# Side-chain replacements in a nanobody against Rpo5

The target was DNA-directed RNA polymerase subunit Rpo5.

Target sequence: MTRLDISRHVLVSTHILLTKEEAEKVMKELGVTPDDLPKITTRDPMVKYLKAKRGDLIKLVRNSPTAGQSVSYRVVV

Starting nanobody (the binder), numbered sequentially along the chain: QVQLVETGGGLVQPGGSLRLSCTASGFDGDIEFMTWYRQAPGKQRELVAVILSRNDKTNYTDSVRGRFTISRDNTKNMVYLQMNSLKPEDTAVYYCNVNGHSSWGQGTQVTVSS

Here is the predicted structure of the unmutated complex.
Amino acid sequence: MTRLDISRHVLVSTHILLTKEEAEKVMKELGVTPDDLPKITTRDPMVKYLKAKRGDLIKLVRNSPTAGQSVSYRVVV
Amino acid sequence: QVQLVETGGGLVQPGGSLRLSCTASGFDGDIEFMTWYRQAPGKQRELVAVILSRNDKTNYTDSVRGRFTISRDNTKNMVYLQMNSLKPEDTAVYYCNVNGHSSWGQGTQVTVSS
Repeated sequence: MTRLDISRHVLVSTHILLTKEEAEKVMKELGVTPDDLPKITTRDPMVKYLKAKRGDLIKLVRNSPTAGQSVSYRVVV
Repeated sequence: QVQLVETGGGLVQPGGSLRLSCTASGFDGDIEFMTWYRQAPGKQRELVAVILSRNDKTNYTDSVRGRFTISRDNTKNMVYLQMNSLKPEDTAVYYCNVNGHSSWGQGTQVTVSS
């Protein structure tokens, strides 16, 4: 069965499912709880692709050839 | 092209105050969090303060908590750092950043000396 690489359909963004330890470190550094962060639902193709569960933290790395690299975070709900 | 421009640094006596400003331009997408870092001579760049765009929640490294205040202007993509009760150990080049971006500005020098 051929799987689509859904990450290519998010254009210049790479989605990374963080471990519990990585997520705790990020939230401690930012001084936030999950309620403070933007949400992404389990219906999202990238959440399904990553097999992420409710409560997981996803790191989005936006890569722009002209603008460089930046980071966003989403909590799965 | 992303550009980060820091201003407001200078020479100040211990106990003094400075207000740093940062303008950010050239971003693709929304700014979600803004940060100040500093780098003292011979040390690694360290996080100083963060502010979230969504709800203006802030956090600070312990050594500046209660003395420094990060804030932002929602309409101008600007971030500020109000630094009060400055100490010699606050001497560093200060850099702003947005969304953990890979590009950095030149920074602004803060020197606290009698």

All structures and binding effects reported here are model predictions, not experimental findings.

## Positions across the CDR loops

Predicted binding after p.Gly26Trp + p.Glu32Arg + p.Asn59Arg + p.Asn99Phe was far worse than that of the starting sequence, which remained the working design. The mutant could not be placed reliably on the target. Binder Glu32 had formed a salt bridge with target Arg74, so arginine may have introduced repulsion, although no replacement was tested alone.

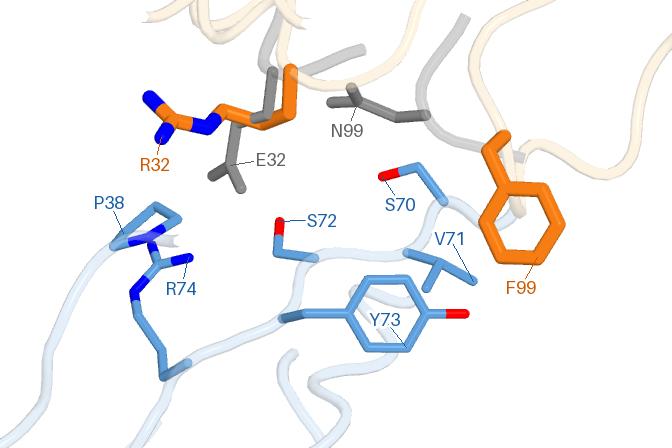
Replacements p.Asn99Phe and p.Glu32Arg overlaid on the earlier pose near target Val71, Ser72 and Arg74, with old side chains gray, new ones orange and target residues blue. Throughout, dashed lines are the polar contacts of just the one model drawn; the text counts only contacts that most of the models share.

With p.Val50Leu + p.Asn59Arg + p.Asn99Arg + p.His101Leu, the modelled hold on the target loosened, and the mutant was dropped. Its binding geometry was uncertain. Binder His101 had hydrogen-bonded to the backbone of target Ala67, which a leucine side chain cannot do, but the other replacements may also have contributed.

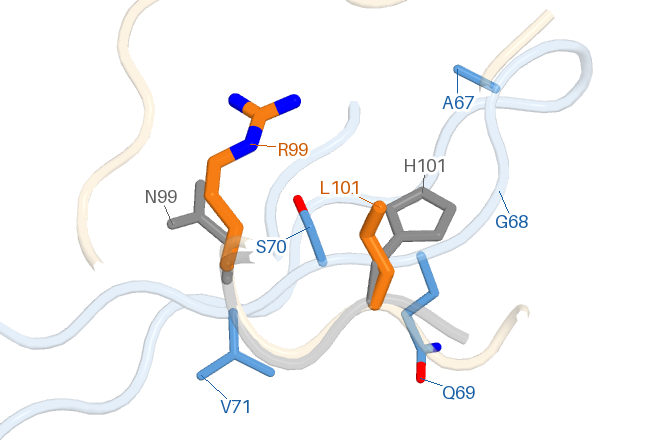
Replacements p.Asn99Arg and p.His101Leu overlaid on the earlier pose beside target Ala67 to Val71.

The p.Ser53Val mutant was predicted to bind about as well as the working design and was not adopted. Neither serine nor valine at this CDR2 position made lasting contact with the target.

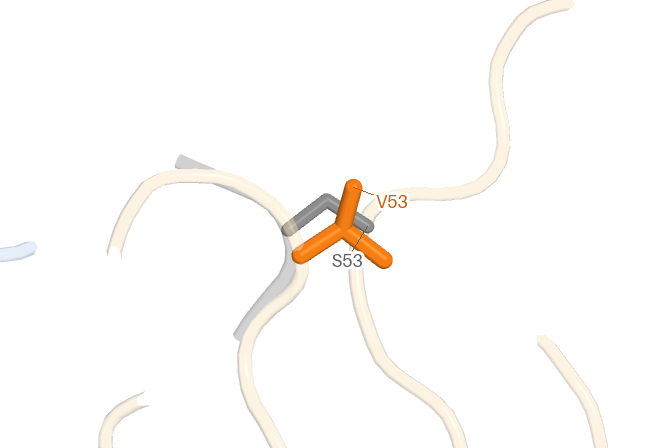
Replacement p.Ser53Val, with no target residue near enough to be drawn.

When p.Glu32Ser + p.Leu52Ala + p.Arg54Asn + p.Asn59Glu was tried, computed binding fell sharply, and the set was discarded. No dependable pose emerged. Serine removed the charge that had paired with target Arg74, and alanine shortened a side chain that had rested on target Val32; either loss could have mattered.

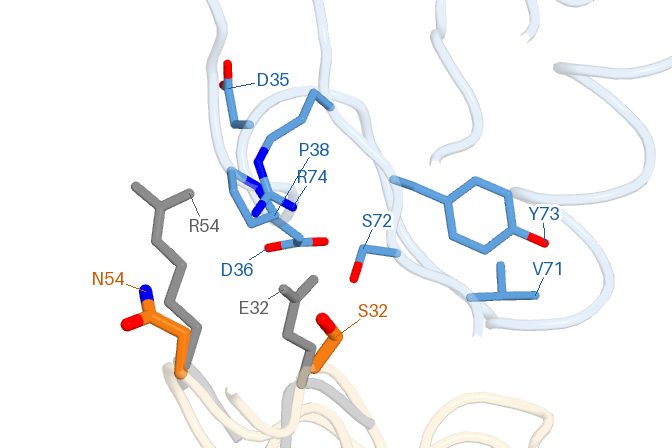
Replacements p.Arg54Asn and p.Glu32Ser overlaid on the earlier pose near target Asp35, Asp36 and Arg74.

## CDR2 and the target's Leu30 to Asp36 segment

Predicted binding after p.Val50Thr was better than that of the working design, which this mutant replaced. Valine had lain against target Leu30. Threonine, similar in shape but carrying a hydroxyl, hydrogen-bonded to the Leu30 backbone and packed against target Gly31. The pose shifted, bringing binder Phe27 and Asp28 into contact with target Ser70 and moving binder Leu52 off target Val32. Satisfying an exposed backbone group without giving up bulk probably accounted for the gain.

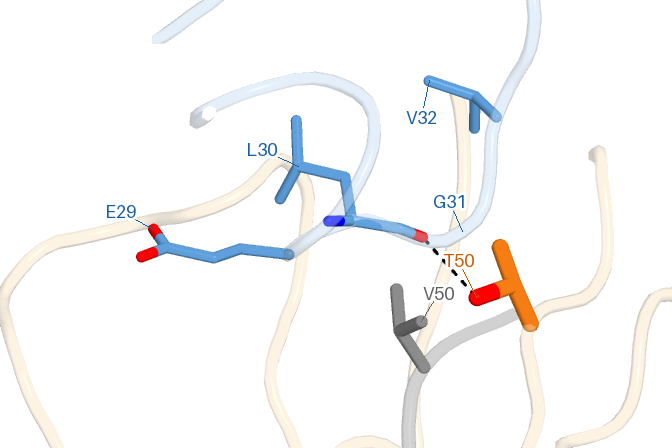
Replacement p.Val50Thr beside target Glu29, Leu30, Gly31 and Val32.

With p.Thr50Ser, the modelled hold weakened, so threonine stayed. Serine kept the hydrogen bond to target Leu30 but lost the packing against target Gly31. The pose moved again, and the binder's CDR1 lost contacts with target Ser70 and Leu37. The position therefore appeared to need threonine's methyl group as well as its hydroxyl.

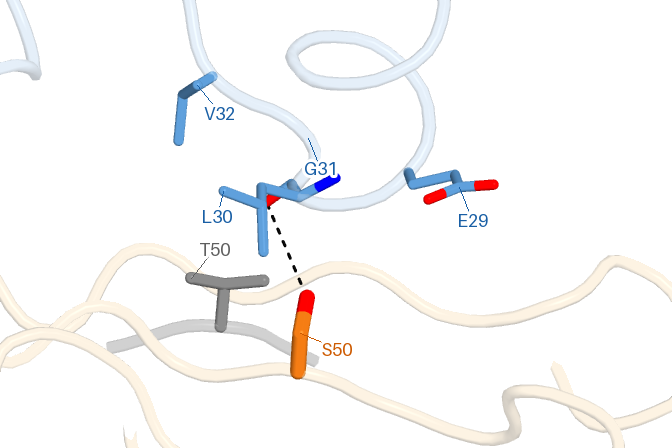
Replacement p.Thr50Ser beside target Glu29 to Val32.

The p.Arg54Leu mutant was predicted to be a far worse binder than the working design and was rejected. Arginine had only grazed target Asp35 and Asp36, and leucine made no persistent contact. Elsewhere, contacts were rearranged, with binder Tyr37 losing its hydrogen bond to the backbone of target Glu29. The local contacts hardly explained so large a drop, though longer-range attraction to the aspartates may have been lost.

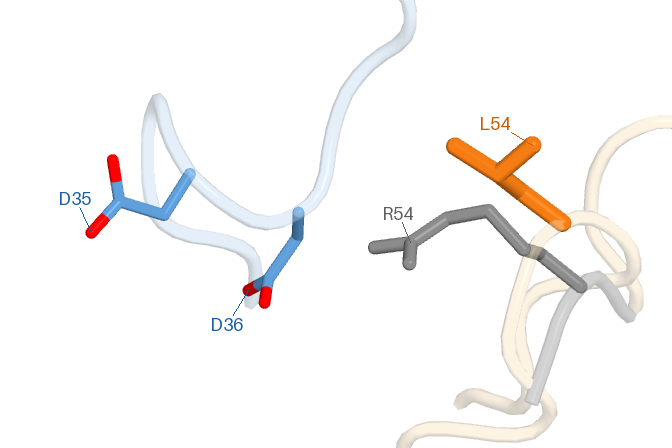
Replacement p.Arg54Leu near target Asp35 and Asp36.

## CDR1 and neighbouring positions

When p.Asp28Ala + p.Leu52Ile was tried, computed binding rose, and the mutant became the working design. Alanine in CDR1 lacked the aspartate's hydrogen bond with target Ser70 but lay against target Gly68 as well as Ala67. Isoleucine in CDR2 rested on target Asp36, as leucine had. Binder Phe33 additionally reached target Val32, and binder Arg54 hydrogen-bonded to the backbone of target Asp35. A closer fit of both loops was plausible, but neither replacement could be credited alone.

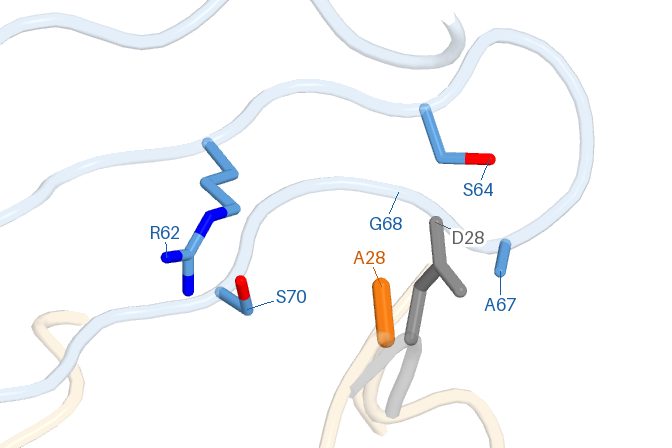
Replacement p.Asp28Ala near target Ser64, Ala67, Gly68 and Ser70.

Predicted binding after p.Gly26Phe + p.Phe33Leu + p.Ile52Leu + p.Gly100Ala was far worse than that of the working design, which was retained. Binder Phe33 had spanned a hydrophobic patch formed by target Leu30, Val32, Leu37 and Tyr73, whereas leucine reached only Leu30. Direct contacts at the other replaced positions were unchanged, making poorer coverage of this patch a likely, though unisolated, cause.

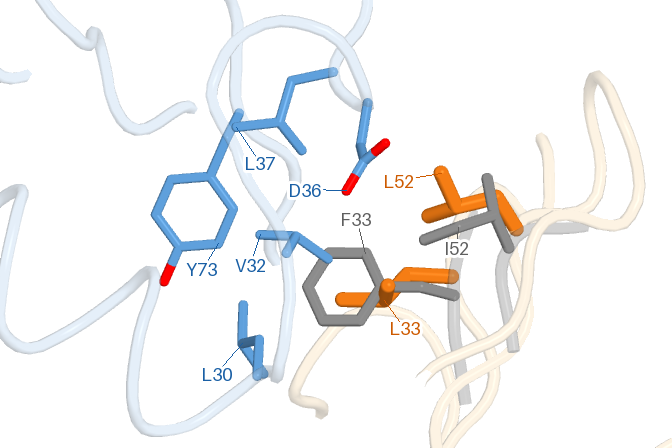
Replacements p.Phe33Leu and p.Ile52Leu near target Leu30, Val32, Asp36, Leu37 and Tyr73.

With p.Phe33Met + p.Thr35Ser, the modelled hold slackened, and neither replacement was kept. Methionine also contacted only target Leu30, and binder Thr50 lost its packing against target Gly31. Binder position 35 was marginal to the interface with either residue. A flexible hydrophobic chain thus seemed a poor substitute for the broad ring.

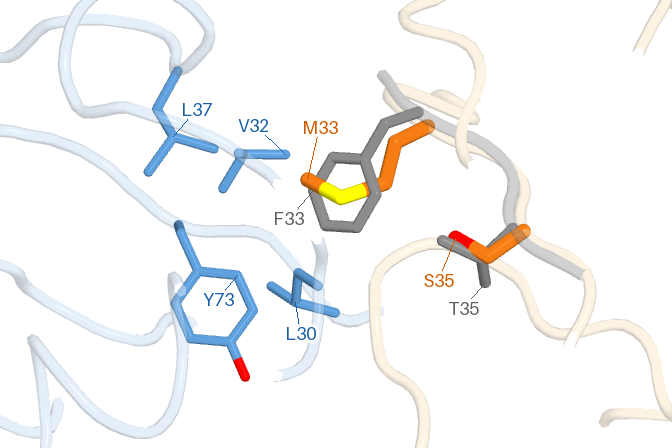
Replacements p.Phe33Met and p.Thr35Ser near target Leu30, Val32, Leu37 and Tyr73.

The p.Phe27Asn + p.Phe33Tyr mutant was predicted to bind far worse than the working design and was set aside. Binder residue 27 left target Ser70 for Thr66 and Ala67, hydrogen-bonding to the Thr66 backbone. Tyrosine kept target Leu30 and Leu37 but lost Val32 and Tyr73, and the binder's CDR3 lost contacts with target Val71. The added hydroxyl may have suited the hydrophobic patch poorly, although losing the ring at position 27 could equally have been responsible.

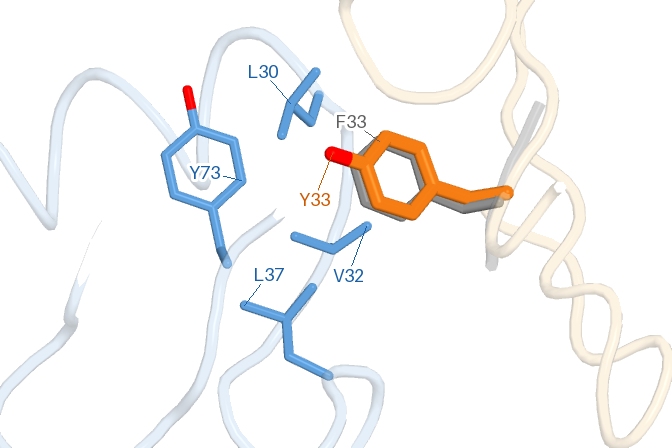
Replacement p.Phe33Tyr near target Leu30, Val32, Leu37 and Tyr73.

When p.Gly26Lys + p.Phe27Asn + p.Glu32Arg + p.Phe33Asp was tried, computed binding dropped steeply, and the working design stood. The mutant had no reliable pose. It removed both CDR1 rings, put an acid where the hydrophobic patch had been covered and reversed the charge facing target Arg74, all plausibly unfavorable.

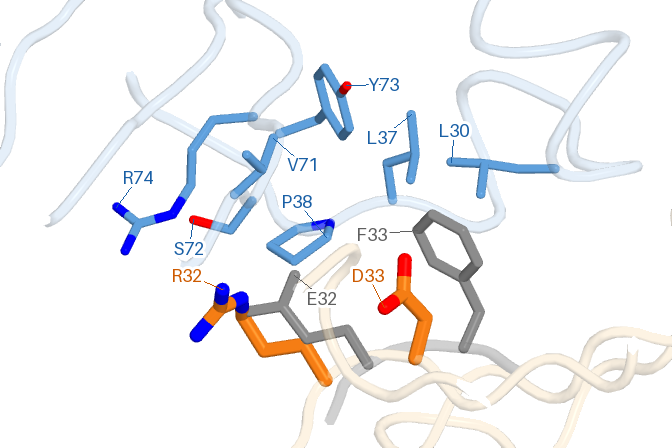
Replacements p.Phe33Asp and p.Glu32Arg near target Leu30, Leu37, Tyr73 and Arg74.

## Loops facing target Asp35, Asp36 and Arg62 to Tyr73

Predicted binding after p.Arg54Tyr was worse than that of the working design, so arginine stayed. Its hydrogen bond to the backbone of target Asp35 disappeared, and tyrosine found no stable partner. Together with the leucine result, this suggested that a long, positively charged side chain suited this acidic surface.

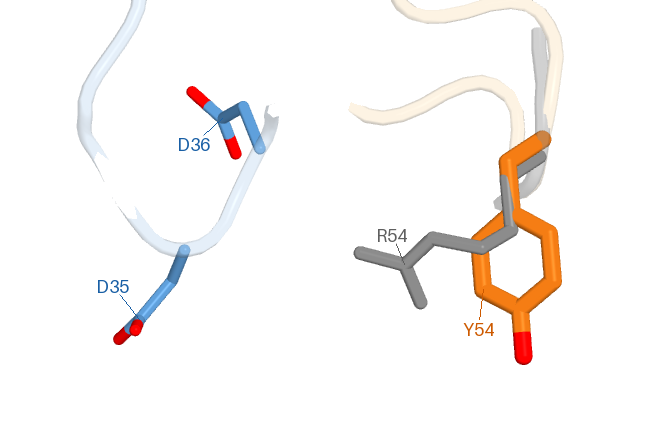
Replacement p.Arg54Tyr near target Asp35 and Asp36.

With p.Ala28Ile + p.Ile31Tyr + p.Glu32Asn + p.Ile52Leu, the modelled hold loosened greatly, and the mutant was discarded. Its placement was too uncertain to assign new contacts. Neutral asparagine could not preserve the salt bridge to target Arg74, but the effect of that loss could not be separated from the rest.

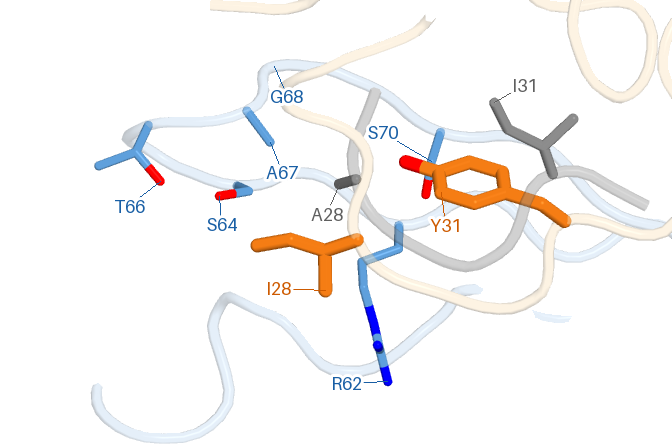
Replacements p.Ala28Ile and p.Ile31Tyr near target Arg62, Ser64, Ala67 and Gly68.

The p.Ala28Thr + p.Phe33Leu + p.Thr35Asn + p.Gly100Asn mutant was predicted to be a much worse binder than the working design and was not kept. Binder Asn35 and Asn100 formed new hydrogen bonds to the target's Leu30 backbone and Tyr73, respectively. However, leucine again covered only Leu30 of the patch, threonine lost target Gly68, and binder Asn99 lost its bond to target Val71. The added polar contacts apparently did not compensate.

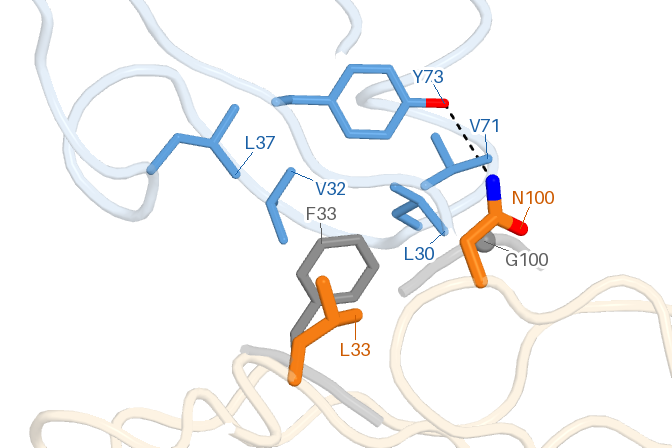
Replacements p.Phe33Leu and p.Gly100Asn near target Leu30, Val32, Leu37, Val71 and Tyr73.

When p.Ile52His + p.Ser102Asp was tried, computed binding fell markedly, and the pair was rejected. Histidine kept the packing on target Asp36, added a hydrogen bond to it and reached target Val32. Aspartate in CDR3 lost serine's faint contact with target Gln69. These contacts did not explain the decline, although partly burying a polar ring may have carried a cost.

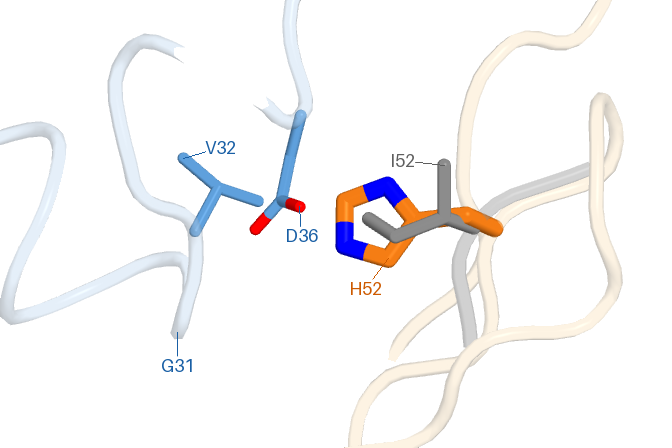
Replacement p.Ile52His beside target Gly31, Val32 and Asp36.

Predicted binding after p.Phe27Tyr + p.Ala28Phe + p.Asp30Ala + p.Ser102Asp was better than that of the working design, and all these replacements were adopted. Binder Tyr27 stayed against target Ser70 and added a hydrogen bond to the target's Val71 backbone. Binder Phe28 extended well beyond alanine's footprint, covering target Leu11, Arg62, Ser64 and Ala67 to Ser70. Binder Gln1 gained a backbone hydrogen bond with target Ala67, while binder His101 lost its packing on target Val71.

Binder Ala30 and Asp102 made no lasting contact, so the aromatic replacements were the likeliest contributors, though neither was isolated. That Asp102 was tolerated here also pointed to histidine as the probable liability in the preceding mutant.

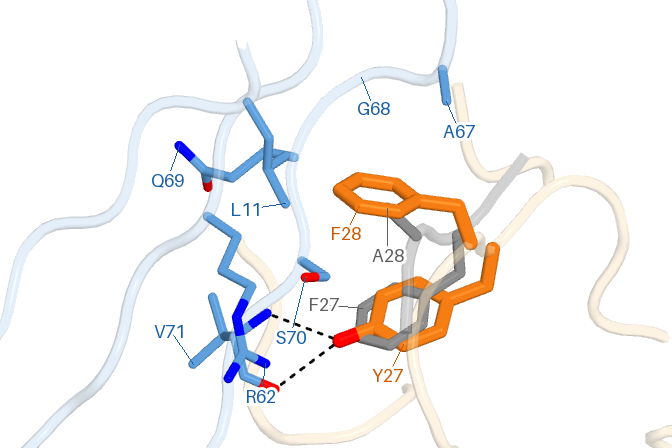
Replacements p.Ala28Phe and p.Phe27Tyr near target Leu11, Arg62 and Ala67 to Val71.

## The complex and the target's preferences

This last mutant was the best overall, with a confidently modelled interface and far better predicted binding than the starting nanobody. It carried p.Phe27Tyr + p.Asp28Phe + p.Asp30Ala + p.Val50Thr + p.Leu52Ile + p.Ser102Asp.

Final sequence: QVQLVETGGGLVQPGGSLRLSCTASGYFGAIEFMTWYRQAPGKQRELVATIISRNDKTNYTDSVRGRFTISRDNTKNMVYLQMNSLKPEDTAVYYCNVNGHDSWGQGTQVTVSS

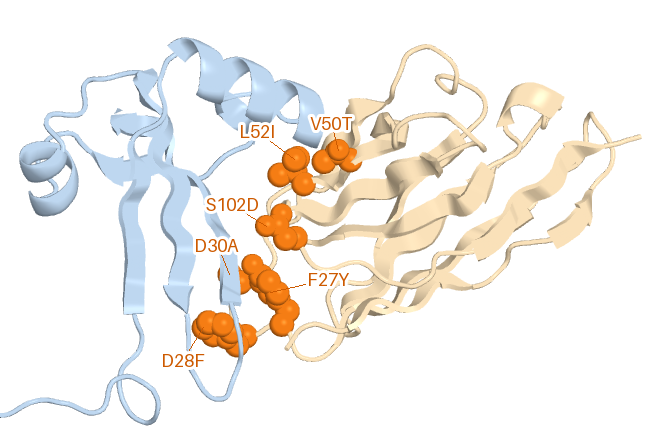
The whole final complex, with the target pale blue, the binder pale orange and side chains that differ from the start as orange spheres.

The predictions favored an aromatic CDR1: phenylalanine at binder position 33 over the target's Leu30, Val32, Leu37 and Tyr73 patch, phenylalanine at 28 against the target's Arg62 to Ser70 segment, and tyrosine at 27 within reach of the target's Val71 backbone. They also favored keeping binder Glu32 opposite target Arg74. Support for these choices came from combined replacements.

The clearest evidence, from single replacements, lay in the binder's CDR2. Position 50 did best with threonine, which both bonded to the target's Leu30 backbone and packed against Gly31, and position 54 with arginine beside target Asp35. Binder Ile52, Lys57 and Asn59 surrounded target Asp36, while binder Asn99 and His101 hydrogen-bonded to the target backbone at Val71 and Gln69.

The predictions argued against smaller or more polar residues at binder position 33, removing or reversing the charge at 32, serine at 50, leucine or tyrosine at 54, and probably histidine at 52. Extra hydrogen bonds did not rescue mutants that gave up broad packing on the target.